A serine in a loop of the target, a eukaryotic peptidylprolyl isomerase, sat at the centre of this site, where both CDR-H1 and CDR-H3 of the starting antibody Fv reached it.

Target: MGVTRTVVREGAGRTPNAGEVVKAHYTGRLKDSGHEFDSSRDRGKPLTFVIGIGSVIKGWDEGISEMKLGEASTLHVTSDYGYGREGAGPIPPNADLEFDVELVAIGNDAIPGNSSVSTCEAFGIQLCAVQ

Starting Fv: VH: QVQLVQSGAEVKKPGSSVKVSCKASGYSISSQWMHWVRQAPGQGLEWIGYISAYDDKTEYNQKFKDKATITADESTNTAYMELSSLRSEDTAVYYCARLEFDALYWGQGTLVTVSS VL: DIQMTQSPSTLSASVGDRVTITCSASSSVPFVHWYQQKPGKAPKLLIYTTDDLESGVPARFSGSGSGTEFTLTISSLQPDDFATYYCHQGFSYLYTFGQGTKVEVK

Backbone model:
Amino acid sequence: MGVTRTVVREGAGRTPNAGEVVKAHYTGRLKDSGHEFDSSRDRGKPLTFVIGIGSVIKGWDEGISEMKLGEASTLHVTSDYGYGREGAGPIPPNADLEFDVELVAIGNDAIPGNSSVSTCEAFGIQLCAVQ
Amino acid sequence: QVQLVQSGAEVKKPGSSVKVSCKASGYSISSQWMHWVRQAPGQGLEWIGYISAYDDKTEYNQKFKDKATITADESTNTAYMELSSLRSEDTAVYYCARLEFDALYWGQGTLVTVSS
Amino acid sequence: DIQMTQSPSTLSASVGDRVTITCSASSSVPFVHWYQQKPGKAPKLLIYTTDDLESGVPARFSGSGSGTEFTLTISSLQPDDFATYYCHQGFSYLYTFGQGTKVEVK
Repeated sequence: MGVTRTVVREGAGRTPNAGEVVKAHYTGRLKDSGHEFDSSRDRGKPLTFVIGIGSVIKGWDEGISEMKLGEASTLHVTSDYGYGREGAGPIPPNADLEFDVELVAIGNDAIPGNSSVSTCEAFGIQLCAVQ
Repeated sequence: QVQLVQSGAEVKKPGSSVKVSCKASGYSISSQWMHWVRQAPGQGLEWIGYISAYDDKTEYNQKFKDKATITADESTNTAYMELSSLRSEDTAVYYCARLEFDALYWGQGTLVTVSS
Repeated sequence: DIQMTQSPSTLSASVGDRVTITCSASSSVPFVHWYQQKPGKAPKLLIYTTDDLESGVPARFSGSGSGTEFTLTISSLQPDDFATYYCHQGFSYLYTFGQGTKVEVK
């Protein structure tokens, strides 16, 4: 079962197609310990990448492809859809992972001040940053 | 740290074949796609193809479709590229490169020289 | 296929010069990456997604552009910067590189 998705906040609109540029906020943690190993929110900007071309782990390519614009979800990623037997940096070998992901843009479609989402809260934090 | 270590230089005769290896450490080759790129002497970079080691999906630049065969072995964390029916025009440095966030991170290269 | 064309092909410069290299795509691309290559060495990532510097890359390097036109700028050329520079774009199997720009001593 490589990746499963628990929707925390519903998005509105479309899902991305393979080959599209997406922007996503994320916080990643080890499933077993809950230890956070990385977060785009700590860097103050979302991660930009091309979805569906193997530039990110398989759990992201498949899990984020099912998310609607503005959706906030937790992705539950088994190690074979993550960093596998070798691990990577702070991620040990054979680690199952969890990612809190907010899909904030697909191509030129973005959440302008979060007006297209049902709430500004997810993951126990305030989303929809007020500028 | 993440490393890609390629097999050593090869000198081959026309008509033969060569298999270049690319051993990864510090990450699993199944987690992101592995690309192969060549550079003929004094020339620019030319994309050959990639493999997704998780499911062995491959894609090739049409120019190399009948020349190169890309494979991977997850158990040894190693990708391979075989070049067949070698000609002098195949003399080049061949690189493996892992894809991460749409950019390439390169191995050290393998010089393949084809001469009679 | 999207063709990437770099200009100039060769650039002669002195230490301290401001150097600008351009990369033109035959059709719009979302971003490009820039690589530096020295003789006998593998390419090294400098700038990803048009304008983000790779870790350890000096601040004198910068990137910009959108659509079909992208630039790499070295604000004050240093001796270590004499090299060949490549732009790169790719979606799945549409990976293409510019032909390269050699920056050499004037």

That serine was S55. Numbering is sequential along each chain, and antibody residues are marked VH or VL. All structures and effects described came from a prediction model and may not reflect real binding.

## VH W33N and VH F101P

VH W33, in CDR-H1, lay against target I53 and G54. VH F101, in CDR-H3, touched target L47 and V56 and made a backbone hydrogen bond with S55. With both replaced, predicted binding worsened sharply, and no reliable pose emerged. Proline lacks both an aromatic ring and a backbone NH, which may have mattered, but either edit could have been responsible.

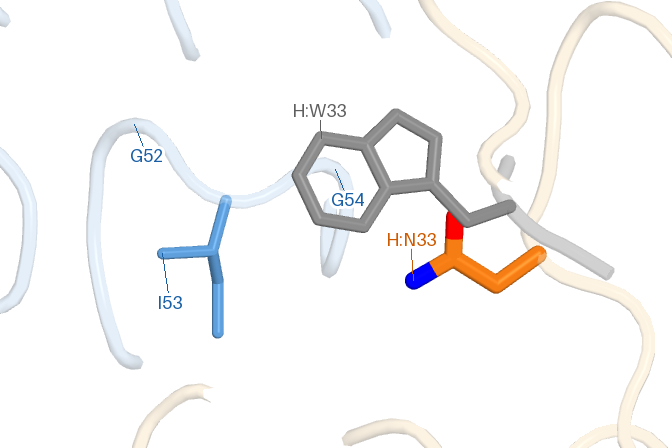
VH W33N beside target G52, I53 and G54, with the old side chain gray, the new one orange and target residues blue. In every panel, a dashed line is a polar contact in that particular model; the text goes by what most predictions agree on, which may be fewer bonds.

## VH Y27R and VL S92R

VH Y27 grazed target E86 and G87, while VL S92, in CDR-L3, had no lasting contact. By the model's reckoning, this candidate bound more weakly than the starting design. Its placement was uncertain, and such sparse original contacts did not explain the loss.

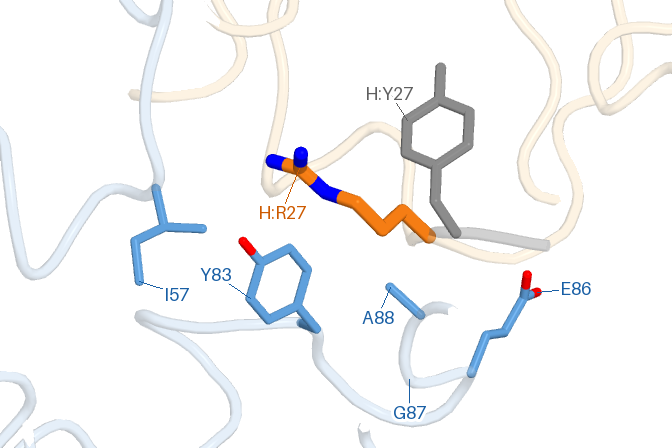
VH Y27R near target Y83, E86 and G87.

## VH S28L and VH Y54H

VH S28, in CDR-H1, hydrogen-bonded to the backbone of target Y83, R85 and E86. VH Y54, in CDR-H2, rested against target K58 and Y81. The pair appeared strongly unfavorable to predicted binding and gave no dependable pose. Leucine has no hydroxyl to offer that backbone, and histidine is less hydrophobic than tyrosine, so both edits were plausible causes.

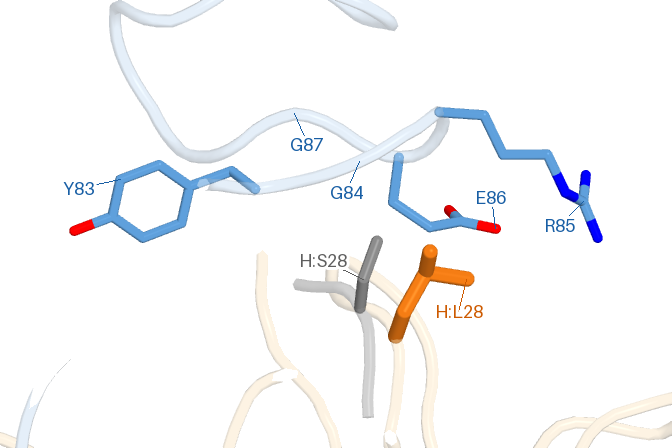
VH S28L beside target Y83, R85 and E86.

## VH Y54F and VL Y95F

These edits removed the hydroxyls from VH Y54, against target K58 and Y81, and VL Y95, which brushed target I53. Predicted binding improved, and both were carried forward. VH F54 kept the same partners, suggesting that the ring was what this patch needed, while VL F95 made no persistent contact. The contacts left the gain itself unexplained.

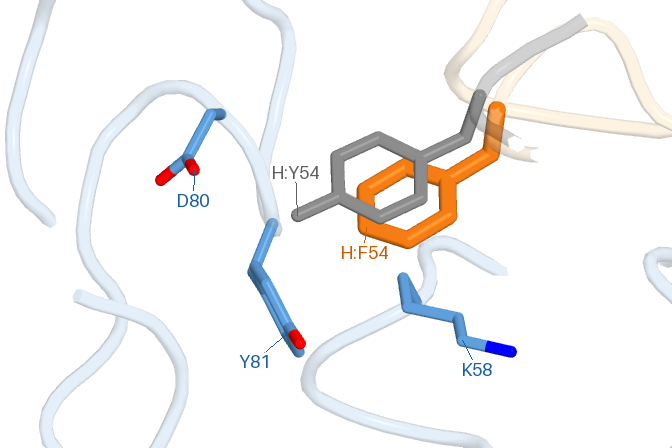
VH Y54F beside target K58, D80 and Y81.

## VH S28N and VL T49K

VH S28 bonded to the target backbone at Y83, R85 and E86, and VL T49, in CDR-L2, lightly touched target T48. The model rated this candidate a far weaker binder than the best design so far and could not place it reliably. Asparagine may have been too large for the serine's niche, or the lysine unwelcome near target K23 and K45.

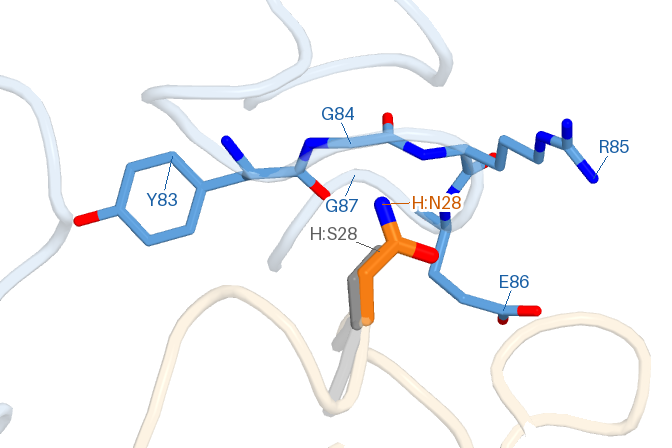
VH S28N laid onto the earlier design's pose, beside target Y83, R85 and E86.

## VH G26I and VH W33F

VH G26 skimmed the target loop from E86 to G89, and VH W33 covered target I53 and G54. Together the edits seemed highly unfavorable to predicted binding, leaving no trustworthy pose. A branched residue replacing glycine could have distorted CDR-H1, although the phenylalanine's share was unknown.

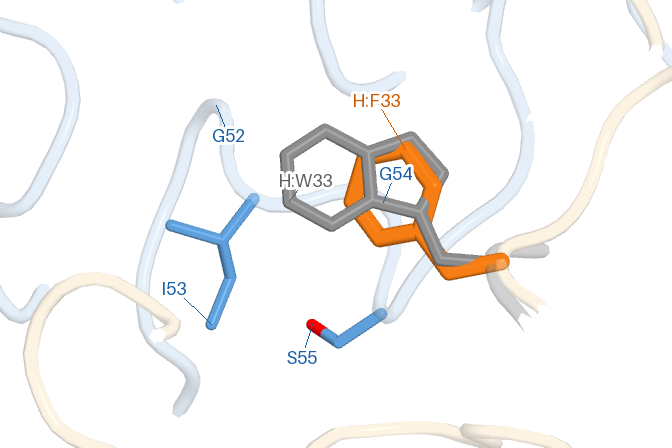
VH W33F laid onto the earlier design's pose, near target I53, G54 and S55.

## VH Q32N and VH W33N

In the best design so far, VH Q32 lay along target G54, S55 and V56, and VH W33 against I53 and G54. With asparagine at both positions, computed binding improved, and the pair was kept.

VH N32 hydrogen-bonded to the backbone of target S55. VH N33 did the same with I53 while retaining the backbone bond to G54. VL Y93 also gained contact with target I53 and a bond to the G52 backbone. Short amides probably suited a glycine-rich loop whose main chain was accessible. Since W33N was accommodated here, F101P became the likelier culprit in the first candidate.

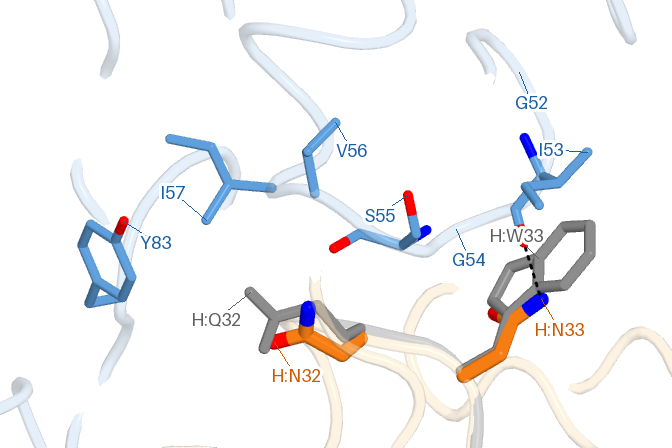
VH Q32N and W33N along target I53, G54, S55 and V56.

## VH S28Y and VH N32I

Both old side chains bonded to target backbone, VH S28 at Y83, R85 and E86, and VH N32 at S55. The variant was predicted to bind far more weakly than the best design so far. The tyrosine spread over target Y83 to E86 and the isoleucine over S55 and V56, but neither kept those bonds. VH S31 gained a bond to target G82, while VH L99 lost I53 and VL Y93 lost G52. Surface contact was apparently a poor substitute for well-placed hydrogen bonds.

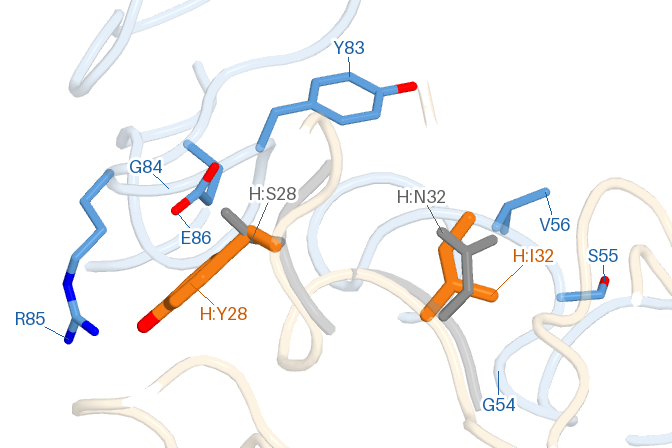
VH S28Y and N32I with target S55, V56 and Y83 to E86.

## VH E100D and VH D102E

In CDR-H3, VH E100 only grazed target S55, whereas VH D102 touched F49 and V50 and hydrogen-bonded to S55 and the V50 backbone. Swapping the acids looked very unfavorable to modelled binding, and the pose became uncertain. Charge was unchanged, so geometry was the likely problem, perhaps too long a side chain at VH 102.

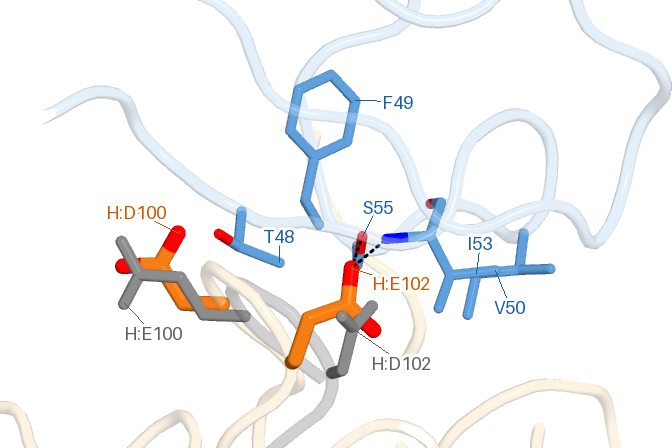
VH D102E and E100D near target F49, V50 and S55.

## VH F54V and VL Y93N

VH F54 leaned on target K58 and Y81, while VL Y93 touched I53 and bonded to the G52 backbone. After these edits, predicted binding worsened. The valine reached only K58, and the asparagine made no lasting contact. A new salt bridge from VH D55 to target K58 and contact between VL F91 and target V50 did not compensate. Both replacements probably lacked the reach of the rings.

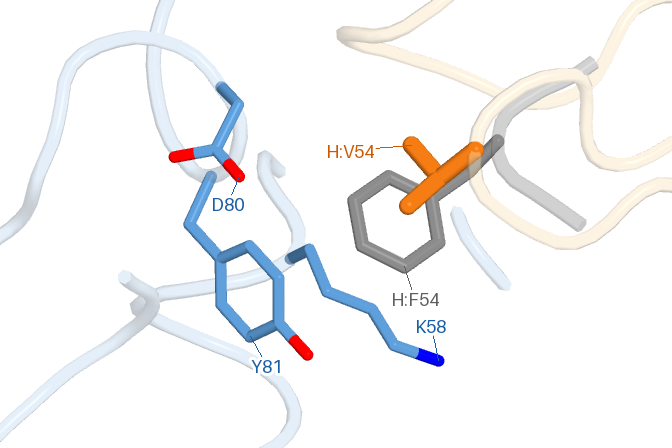
VH F54V beside target K58, D80 and Y81.

## VH N33K and VH F101L

VH N33 bonded to the backbone of target I53 and G54, and VH F101 touched L47 and V56 while bonding to S55. The model judged this a much weaker binder than the best design so far, with no settled pose. Lysine may not have reproduced the amide's bond, and leucine may have filled the hydrophobic patch less well than phenylalanine.

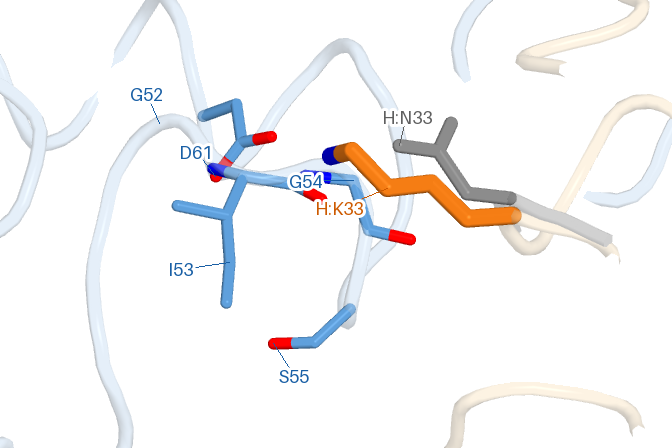
VH N33K laid onto the earlier design's pose, near target I53, G54 and S55.

## VH D55Q and VL G90R

VH D55 made only glancing contact with target K58, as did VL G90, in CDR-L3, with target I53. The combination proved strongly unfavorable in the prediction and yielded no credible pose. An arginine may have found no room beside I53, and the glutamine removed a negative charge near K58.

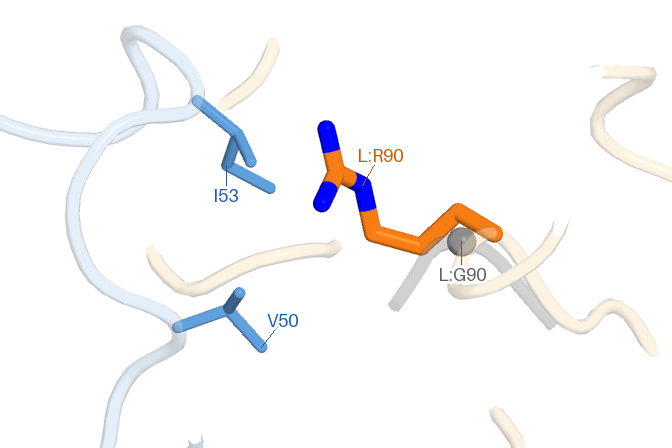
VL G90R laid onto the earlier design's pose, near target V50 and I53.

## VH D102G and VL D52E

VH D102 lay against target F49 and V50, bonding to V50 and S55, and VL D52, in CDR-L2, formed a salt bridge with target K45. Predicted binding improved, and both edits were carried forward.

VH G102 bonded to target S55 through its backbone, while VH F101 gained contact with F49 and a backbone bond with V50. VL E52 bridged target K23 and K45 and hydrogen-bonded to T48, whose backbone also bonded to VL Y48. The VL P30 contact with target V21 and the VL Y93 bond to G52 were lost. Glycine plausibly let CDR-H3 settle closer while glutamate extended the acid's reach, though neither was tested alone.

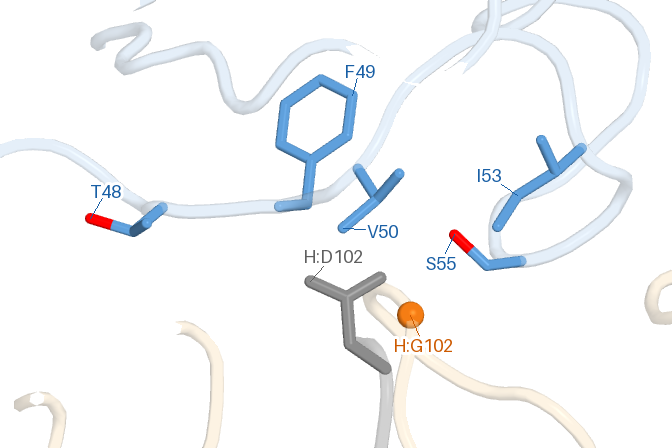
VH D102G beside target F49, V50 and S55.

## VH S31A and VH L99N

VH S31 brushed target V56, I57 and G82, and VH L99, in CDR-H3, rested on I53 and S55. This candidate was computed to bind far more weakly than the best design so far and could not be placed with confidence. Putting a polar amide against I53 seemed the likelier cause, although the lost serine hydroxyl may have contributed.

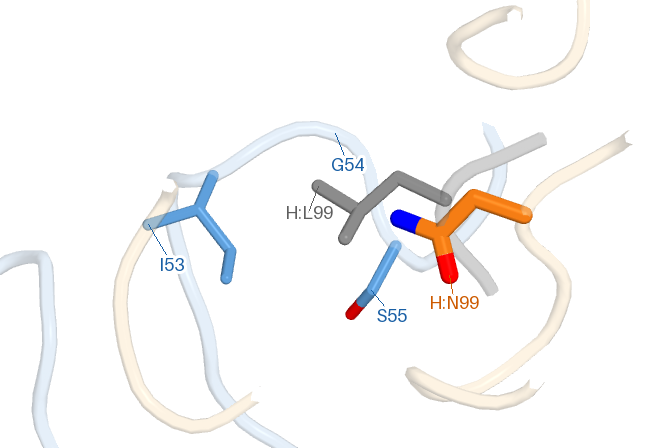
VH L99N beside target I53, G54 and S55.

## What the predictions favored

The best design overall combined VH Q32N, W33N, Y54F and D102G with VL D52E and Y95F. It was predicted to bind far better than the start, with a confidently modelled interface.

Final Fv: VH: QVQLVQSGAEVKKPGSSVKVSCKASGYSISSNNMHWVRQAPGQGLEWIGYISAFDDKTEYNQKFKDKATITADESTNTAYMELSSLRSEDTAVYYCARLEFGALYWGQGTLVTVSS VL: DIQMTQSPSTLSASVGDRVTITCSASSSVPFVHWYQQKPGKAPKLLIYTTDELESGVPARFSGSGSGTEFTLTISSLQPDDFATYYCHQGFSYLFTFGQGTKVEVK

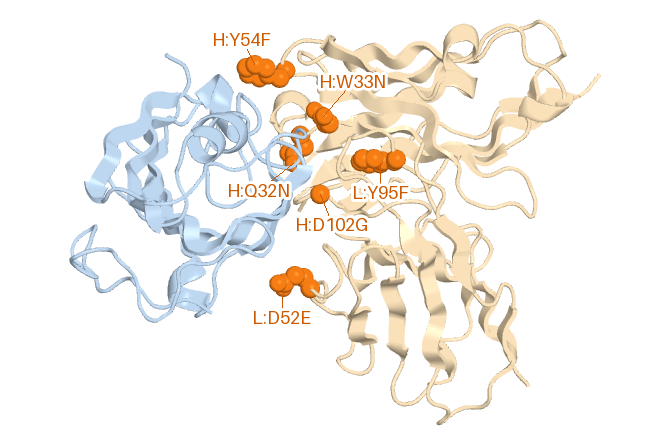
The final complex, with the target pale blue, the binder pale orange and side chains that differ from the start as orange spheres.

Because edits came in pairs, preferences at single positions remained inferences. The predictions favored small polar side chains facing the target's backbone: serine at VH 28 for Y83, R85 and E86, and asparagines at VH 32 and 33 for I53 to S55. Around these they favored hydrophobic cover, with phenylalanine at VH 54 against target K58 and Y81, leucine at VH 99 against I53, and phenylalanine at VH 101 against L47, F49 and V56. Glycine suited VH 102, and glutamate at VL 52 suited target K23 and K45.

They argued against enlarging VH S28, giving up the rings at VH 54 or 101, making VH 99 polar, lengthening VH 102, or putting bulky residues in place of VH G26 and VL G90. Every candidate that introduced lysine or arginine was also predicted to bind more weakly.